# An antibody Fv against azurin

The starting design is an antibody Fv whose heavy and light chains both sit against azurin, a bacterial copper protein.

Target sequence: MQYDNNELTAPATCKEITVTLHHTGKLAKEAMGHNWVLVNTPDVAAVANAGMAAGLASNYVAAGDKRVLAATKVVGGGESTSVTFSTAALKKGGSYAYLCTFPGHYALMHGTFKFE

Starting design: VH: DVQLQESGPSLVKPSQTLSLTCSVTGDSIAFQFWSWIRKFPGNRLEYMGFVLYGDITGYNPSLKSRISITRDTSKNQYYLDLNSVTTEDTATYYCANLLNPYWGQGTLVTVSA VL: DIVLTQSPATLSVTPGNSVSLSCRASQSVNLFLHWYQQKSHESPRLLIKYASTRFSGIPSRFSGSGSGTDFTLSINSVETEDFGMYFCQQTNKRNRTFGGGTKLEIK

The predicted pose of the binder on its target:
């Protein structure tokens, strides 16, 4: 249970970014779901906790959470998902964090996202 | 208010298994990240490991062959088992949720013949 | 495993003076570095999370800085209540290692 990489980088010249998440495990999303959620680094814990309260039906992301810069849905083993998002809210040279918001997973599933 | 309390023996003989219980009140342990940490004489802290939802665990590699962390959500408790202890395992043992954080008060366990 | 090396091991200070405590990681932990205080007979107390964010209720004389491998905890105008042990902890990897600690004591 972890991402393949703990750092992702995109050039600051990009206007859109697509992130694809492949769940290589075997368990259903109710038991071992994963997503990819982009936030500013200080917001990791707060977004994860709000997502846990929001539940699986909301893909473990609270509706209208302004701290979420991009999010995939939750997928189970053998499934894949993608998100395409605008870079308009990102700053060149910025350092962001990504995490899985399935309950408890962000303690192990996180990384940095650089926009340079 | 969330409270964590360690319980178990204060004295364990070498080669035995050290078993501790963390009792949690004020929140459910079902979905959170629950850890054991110990402090040695001389004030060094060592992260021991965790248990979380789905009974997923991760252990400090130096303890991996000897440690087991389990939980019982019906009792709102989680547990530490450390096998084959030696006098070097004498420490104050803490249960904790490091994400909030919440810490127990700690319990001193002495390993002595 | 990521080794965190704290220096100095012991720091003697007169109350009112300012100090800096160092934590160096054997490999980058990005911003996933936290500072704890532990006084005798107490549980550890979180001071700083994510290198520089002061935890709720922590006095402003405590501040943290750094990223990657080199981190500093600063205490401006040390008070008598500040004496005790200080630990850094990284959470970049699943084995959430602690530094060896710095003892802050009265000079």
């Amino acid at each position: 249970m972890q991402y393949d990489n703990n750092e992702l980088t995109a050039p600051a010249t990009c206007k859109e970014i697509t992130v694809t998440l492949h769940h290589t495990g075997k368990l259903a999303k109710e038991a071992m779901g994963h997503n990819w959620v982009l936030v500013n680094t200080p917001d990791v814990a707060a977004v994860a906790n709000a997502g846990m309260a929001a539940g699986l039906a909301s893909n473990y992301v609270a509706a209208g959470d302004k701290r979420v810069l991009a999010a995939t849905k939750v997928v189970g083993g053998g499934e894949s998902t993608s998100v395409t998002f605008s870079t308009a809210a990102l700053k060149k040279g910025g350092s962001y964090a990504y995490l899985c918001t399935f309950p408890g997973h962000y303690a192990l599933m996180h990384g940095t996202f650089k926009f340079e | 208010d969330v409270q964590l309390q360690e319980s178990g023996p204060s004295l364990v003989k070498p080669s035995q298994t050290l078993s501790l219980t963390c009792s949690v009140t004020g929140d459910s342990i079902a979905f959170q990240f629950w850890s054991w940490i110990r402090k040695f004489p001389g004030n060094r802290l060592e992260y021991m490991g965790f248990v979380l939802y789905g009974d997923i665990t991760g252990y400090n590699p130096s303890l991996k062959s000897r440690i087991s962390i389990t939980r019982d959500t019906s009792k709102n408790q989680y547990y530490l088992d450390l096998n084959s202890v030696t006098t070097e395992d004498t420490a104050t043992y803490y249960c904790a949720n490091l994400l909030n954080p919440y810490w127990g008060q700690g319990t001193l366990v002495t390993v002595s013949a | 495993d990521i080794v965190l090396t704290q220096s100095p091991a012991t720091l003697s200070v007169t109350p009112g003076n300012s100090v800096s405590l160092s934590c160096r990681a054997s490999q980058s932990v990005n911003l996933f570095l936290h500072w704890y205080q532990q006084k005798s007979h107490e549980s550890p107390r979180l001071l700083i999370k994510y290198a520089s964010t002061r935890f709720s209720g922590i006095p402003s004389r405590f501040s943290g800085s750094g990223s990657g491998t080199d981190f500093t905890l600063s205490i401006n105008s040390v008070e008598t209540e500040d004496f005790g042990m200080y630990f850094c902890q990284q959470t970049n990897k699943r084995n959430r290692t602690f530094g060896g600690g710095t003892k802050l004591e009265i000079k």

The structures and binding changes described here come from a computer model that scores predicted interfaces, and none is measured. Binder residues carry H: or L: for the heavy or light chain, while unprefixed residues belong to azurin. Numbering runs sequentially along each chain rather than following an antibody scheme.

The heavy chain presents a largely hydrophobic face. H:Phe33, H:Phe50 and H:Leu99 together cover the helical stretch from Tyr106 to Leu108, while H:Phe31, H:Tyr53 and H:Ile56 meet the loop residues Pro103, Phe102 and Met32, respectively. The light chain lies along the strand carrying His110 and Thr112 and reaches Thr41. Each round modifies the template, the best design so far, and is compared with it.

## The light-chain loops and the heavy-chain rim

Round 1 combines L:N30R and L:R96K. In the template, L:Asn30 rests against Thr112, and L:Arg96 touches Ala107 and hydrogen-bonds to its backbone. Predicted binding is reduced. The model cannot place the variant reliably, so its contacts are unknown. Lysine may fail to reproduce the arginine's bond, or the long side chain at L:30 may fit poorly.

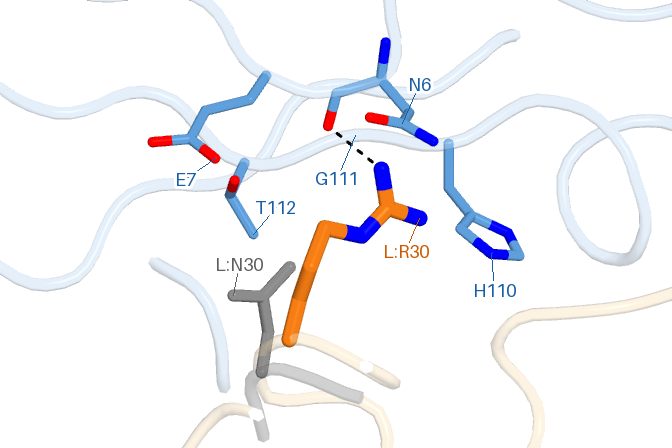
L:N30R near Glu7 and Thr112, with the old side chain in gray, the new one in orange and target residues in blue. Each close-up shows one of several predicted models, with close polar atoms joined by dashes; a bond that most other predictions lack is treated as absent in the text.

Round 2 makes H:L52M and H:Y53T in CDR-H2. H:Leu52 only grazes Met1, His105 and Leu108, while H:Tyr53 lies against Phe102. The variant is far inferior by the score, and no trustworthy pose emerges. Threonine gives up an aromatic ring and much of tyrosine's reach, which could cost the Phe102 contact, although the methionine may share responsibility.

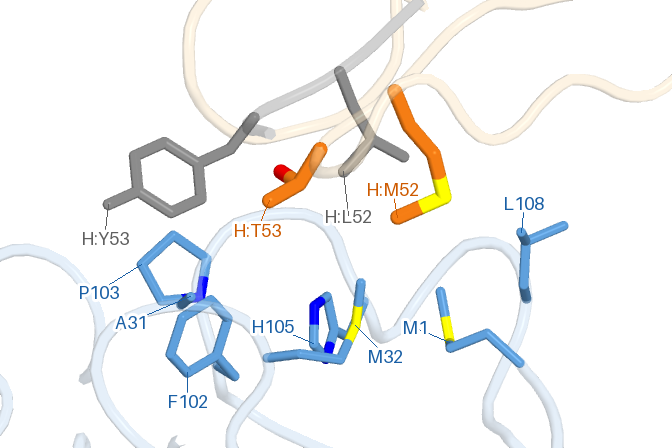
H:L52M and H:Y53T near Met1, Phe102, His105 and Leu108.

Round 3 pairs H:F31N with L:T91D. H:Phe31 touches Pro103, and L:Thr91 makes a backbone hydrogen bond to His110. Predicted binding is improved, and both replacements enter the template. H:Asn31 still touches Pro103 and L:Asp91 keeps the bond to His110. Neither contact seems to need the original side chain, but the contacts do not explain the gain or show which replacement supplies it.

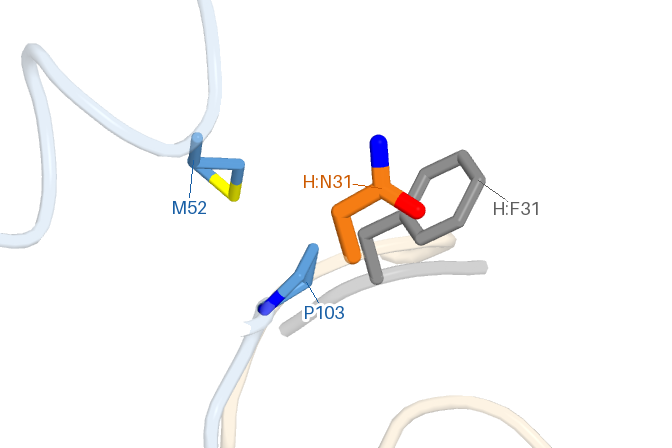
H:F31N beside Pro103 and Met52.

## Around the His110 strand and Thr41

Round 4 tests H:N31G and L:F32V. H:Asn31 meets Pro103, and the ring of L:Phe32 lies over His110 and Gly111. Predicted binding is sharply reduced, and the placement of the Fv becomes uncertain. Both replacements remove side-chain surface. Valine is probably too short to cover the strand, and glycine may also loosen CDR-H1.

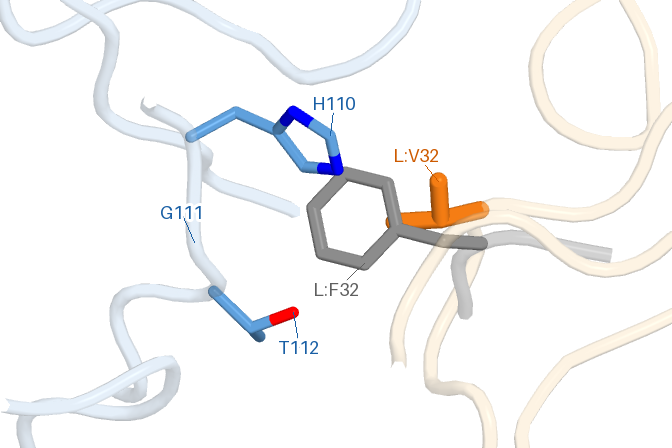
L:F32V beside His110, Gly111 and Thr112.

Round 5 brings together H:Q32V and L:F32Q. H:Gln32 contacts Met52 of the target, while L:Phe32 covers His110 and Gly111. By the score this design is far inferior, again without a dependable pose. A flexible amide may be a poor substitute for a flat ring over glycine, where the target's backbone lies exposed. The heavy-chain replacement could also contribute.

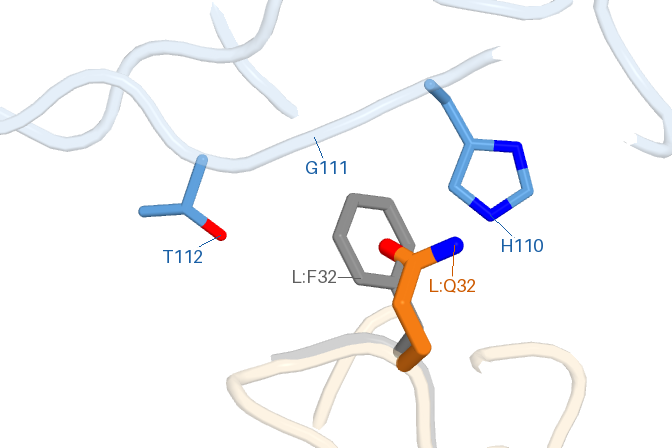
L:F32Q, laid onto the earlier design's pose, near His110, Gly111 and Thr112.

Round 6 introduces H:L52V, H:L99H and L:F32Y. The old residues touch Met1, the Tyr106–Ala107 pair and the His110–Gly111 pair, respectively. Predicted binding is greatly reduced, and the model settles on no clear arrangement. Histidine brings polarity to a hydrophobic contact, valine shortens H:52, and tyrosine adds a hydroxyl that needs room and a partner. Any of these could be costly, so the round says little about tyrosine alone.

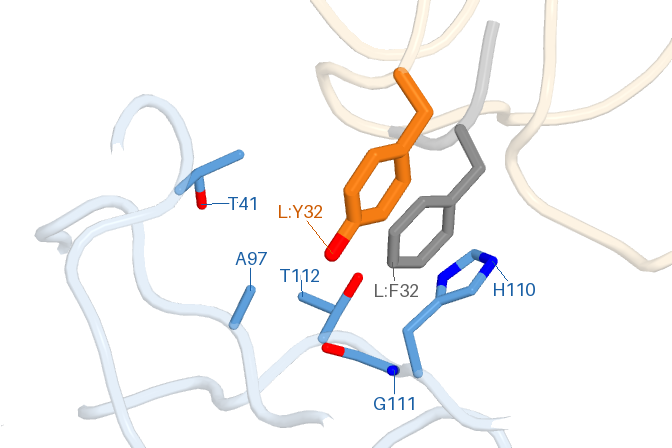
L:F32Y among Thr41, Ala97, His110, Gly111 and Thr112.

Round 7 makes the single replacement L:Y50F, removing the hydroxyl from a CDR-L2 ring that leans on Thr41. The result is inferior by the score. L:Phe50 touches both Thr41 and Val44, but across the interface H:Asn31 loses Pro103. A small shift of the whole Fv could be responsible, since the local contacts do not explain the preference for tyrosine.

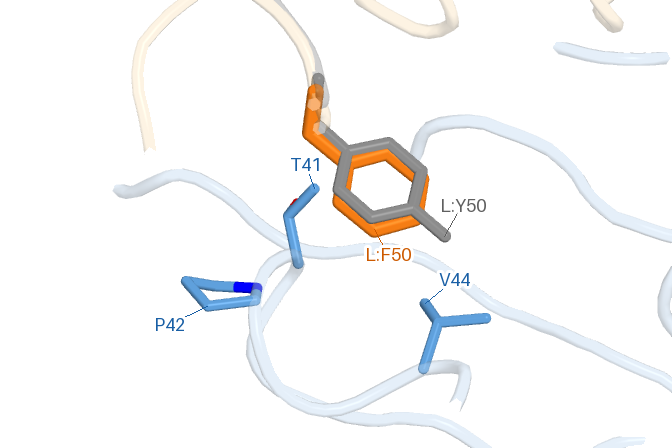
L:Y50F beside Thr41, Pro42 and Val44.

Round 8 tries L:F32W, enlarging the ring that covers His110 and Gly111. Predicted binding is improved, and the tryptophan is carried forward. L:Trp32 retains both contacts, extends to Ala97 and hydrogen-bonds to Thr112, although H:Gln32 loses touch with Met52. The indole probably suits this site because it offers a broader flat face together with an NH donor.

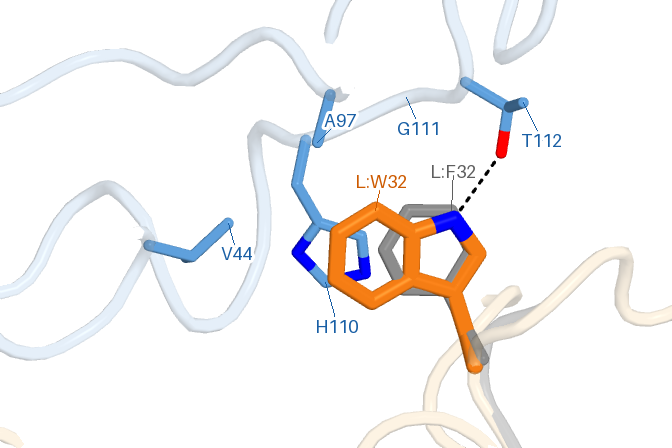
L:F32W among Ala97, His110, Gly111 and Thr112.

## CDR-L1 near Glu7 and CDR-H2 near Phe102

Round 9 examines L:N30H, where the asparagine rests against Thr112. Predicted binding is essentially unchanged, and the template stays as it is. L:His30 touches Glu7 instead of Thr112, which looks like an even exchange of contacts.

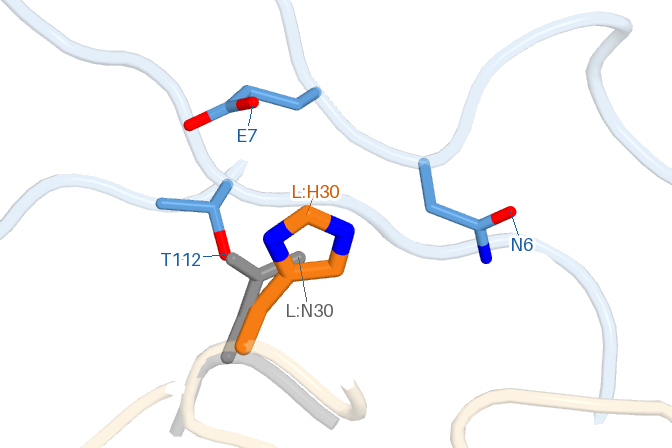
L:N30H near Asn6, Glu7 and Thr112.

Round 10 couples L:N30H with L:W32F. L:Asn30 touches Thr112, while L:Trp32 spans Ala97, His110 and Gly111 and bonds to Thr112. The pair is inferior by the score. L:His30 reaches both Glu7 and Thr112, and L:Arg94 gains a hydrogen bond to the Met1 backbone, but L:Phe32 covers only His110 and Gly111. Since the histidine alone is neutral, the likely cost is the indole's Ala97 contact and Thr112 bond.

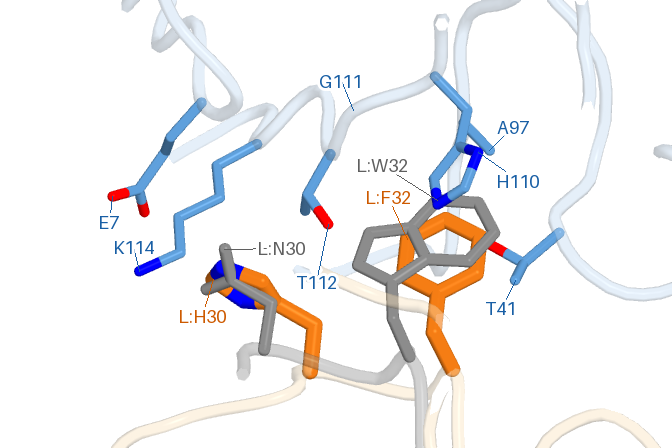
L:W32F and L:N30H near Glu7, Ala97, His110, Gly111 and Thr112.

Round 11 combines H:Y53R, L:N30H and L:L31Q. H:Tyr53 lies against Ala31 and Phe102, L:Asn30 touches Thr112, and L:Leu31 just brushes Thr41, Ser95 and Thr112. Predicted binding is greatly improved, and all three replacements join the template.

H:Arg53 keeps the Phe102 contact and hydrogen-bonds to the backbone of Glu30. L:His30 touches Glu7 and Thr112 and bonds to Glu7. L:Gln31 fits against Thr41 and Thr112, bonding to both and to the Tyr96 backbone. L:Asn92 also gains a backbone hydrogen bond to Asn6. Glutamine's amide seems well matched to polar surroundings that leucine cannot bond to, and arginine combines a long packing surface with donors at its tip. The histidine alone is neutral in round 9, but the individual shares of this gain remain unresolved.

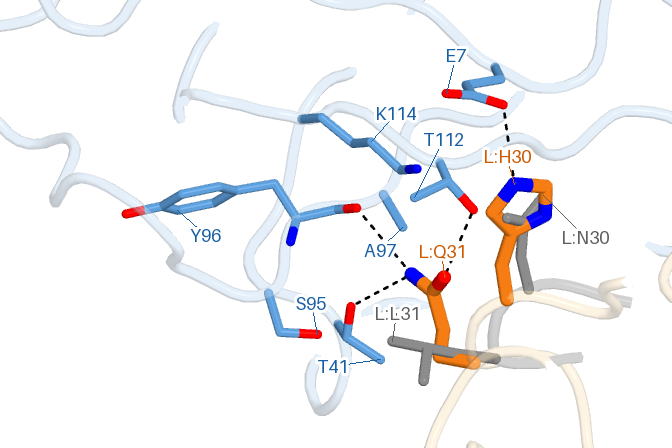
L:L31Q and L:N30H near Glu7, Thr41, Tyr96 and Thr112.

## CDR-L3 and the other loops around the site

Round 12 makes L:D91S and L:N92L. L:Asp91 holds the backbone bond to His110, and L:Asn92 bonds to Asn6 through both backbone and side chain. The score is about level, so neither replacement is adopted. L:Ser91 preserves the His110 bond, L:Leu92 merely rests against Asn6, and L:His30 loses its bond to Glu7. These polar links may add little, perhaps because water can satisfy the same groups.

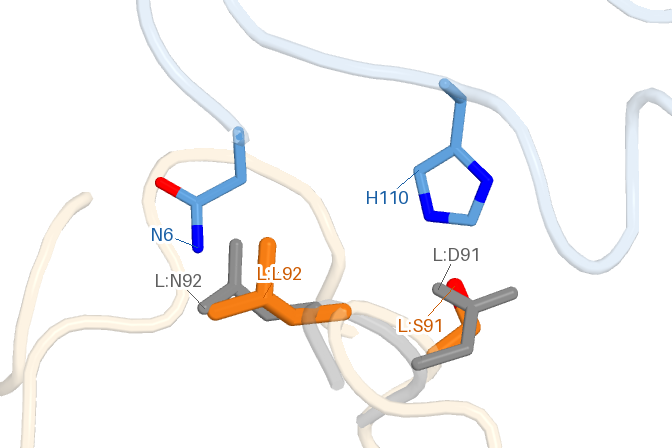
L:N92L and L:D91S beside Asn6 and His110.

Round 13 pairs L:D91S with L:R96W. The aspartate has its backbone bond to His110, and the arginine bonds to the Ala107 backbone. Predicted binding is about unchanged, and the template is retained. L:Ser91 again keeps the His110 bond, while L:Trp96 lies against Ala107 without bonding to it. Nonpolar contact may compensate for the lost bond, at least with serine at L:91.

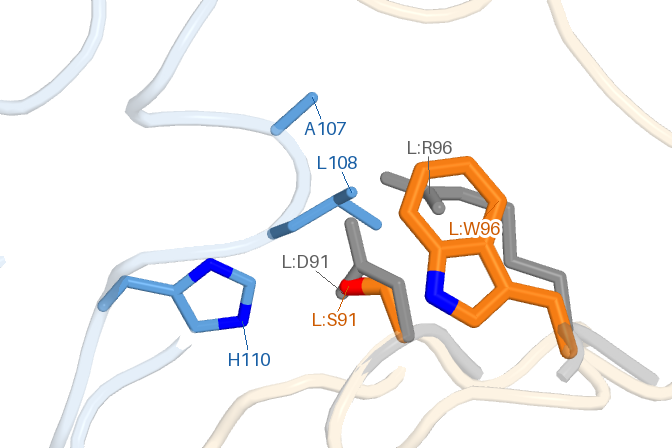
L:R96W and L:D91S near Ala107, Leu108 and His110.

Round 14 tests H:L52K alone, at a leucine that touches Met1. Predicted binding is strongly reduced. H:Lys52 still reaches Met1, but H:Ile56 loses Met32. A charge may be poorly accommodated in this largely hydrophobic corner. The methionine and valine variants also fare badly, though alongside other replacements, so leucine's shape may matter as well.

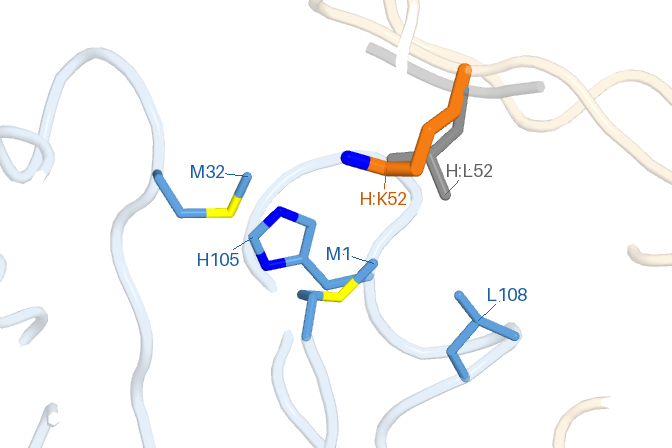
H:L52K among Met1, Met32, His105 and Leu108.

Round 15 makes L:N92H, at the asparagine whose backbone and side chain bond to Asn6. Predicted binding shows no clear change, and asparagine stays. L:His92 touches and hydrogen-bonds to Asn6, but the backbone bond disappears, as does the L:His30 bond to Glu7. Together with round 12, this suggests a tolerant edge of the interface.

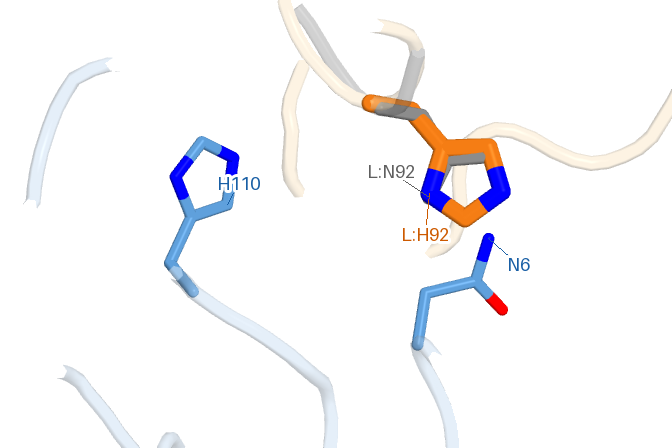
L:N92H near Asn6 and His110.

Round 16 combines H:F33I and L:Q31N. H:Phe33 covers Ala107 and Leu108, and L:Gln31 bonds to Thr41, Thr112 and the Tyr96 backbone. The variant is far inferior by the score. H:Ile33 keeps both contacts, and H:Asn31 gains a backbone-to-backbone bond with Gly104, but L:Asn31 bonds only to Ser95. Asparagine, one methylene shorter, probably cannot span glutamine's network, though losing the aromatic ring at H:33 may also count.

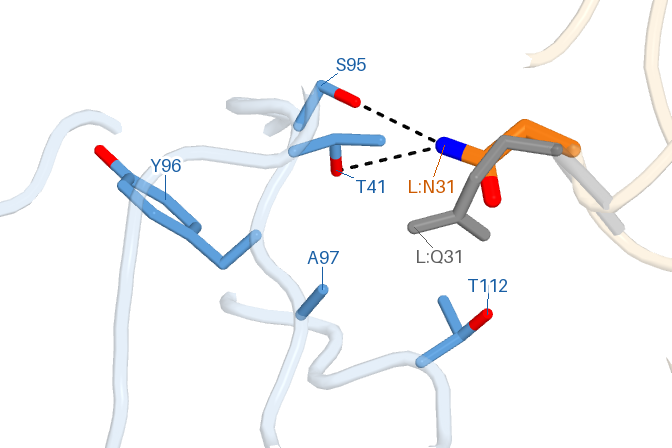
L:Q31N near Thr41, Ser95, Tyr96 and Thr112.

## The whole interface

The best design is the template from round 11, carrying H:F31N, H:Y53R, L:N30H, L:L31Q, L:F32W and L:T91D. It is far superior to the start by the score, and its interface is predicted with confidence.

Final design: VH: DVQLQESGPSLVKPSQTLSLTCSVTGDSIANQFWSWIRKFPGNRLEYMGFVLRGDITGYNPSLKSRISITRDTSKNQYYLDLNSVTTEDTATYYCANLLNPYWGQGTLVTVSA VL: DIVLTQSPATLSVTPGNSVSLSCRASQSVHQWLHWYQQKSHESPRLLIKYASTRFSGIPSRFSGSGSGTDFTLSINSVETEDFGMYFCQQDNKRNRTFGGGTKLEIK

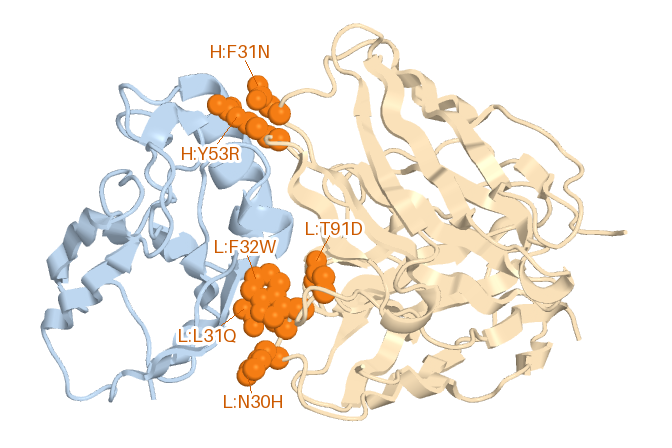
The final complex, with azurin in pale blue, the Fv in pale orange and the side chains that differ from the start as orange spheres.

The predictions favor a binder that covers azurin's hydrophobic patch while hydrogen-bonding to the strands beside it. The clearest preference is tryptophan at L:32, spanning Ala97, His110 and Gly111 and bonding to Thr112. Next to it, glutamine at L:31 has the reach to link Thr41, Tyr96 and Thr112, and at H:53 arginine meets both Phe102 and the Glu30 backbone. Support for these two comes only from combined replacements.

The favored design keeps H:Phe33, H:Phe50 and H:Leu99 over Tyr106–Leu108, and H:Ile56 against Met32, although none is tested alone. Leucine at H:52 and tyrosine at L:50 are worth retaining. There is more freedom at L:30 and L:92, and apparently at L:91, where threonine, aspartate and serine all support the backbone bond. Tryptophan can stand in for arginine at L:96 alongside L:Ser91. The predictions argue against lysine at H:52, a smaller side chain at L:32, removing the hydroxyl at L:50 and, less certainly, shortening the side chains at L:31 or H:53.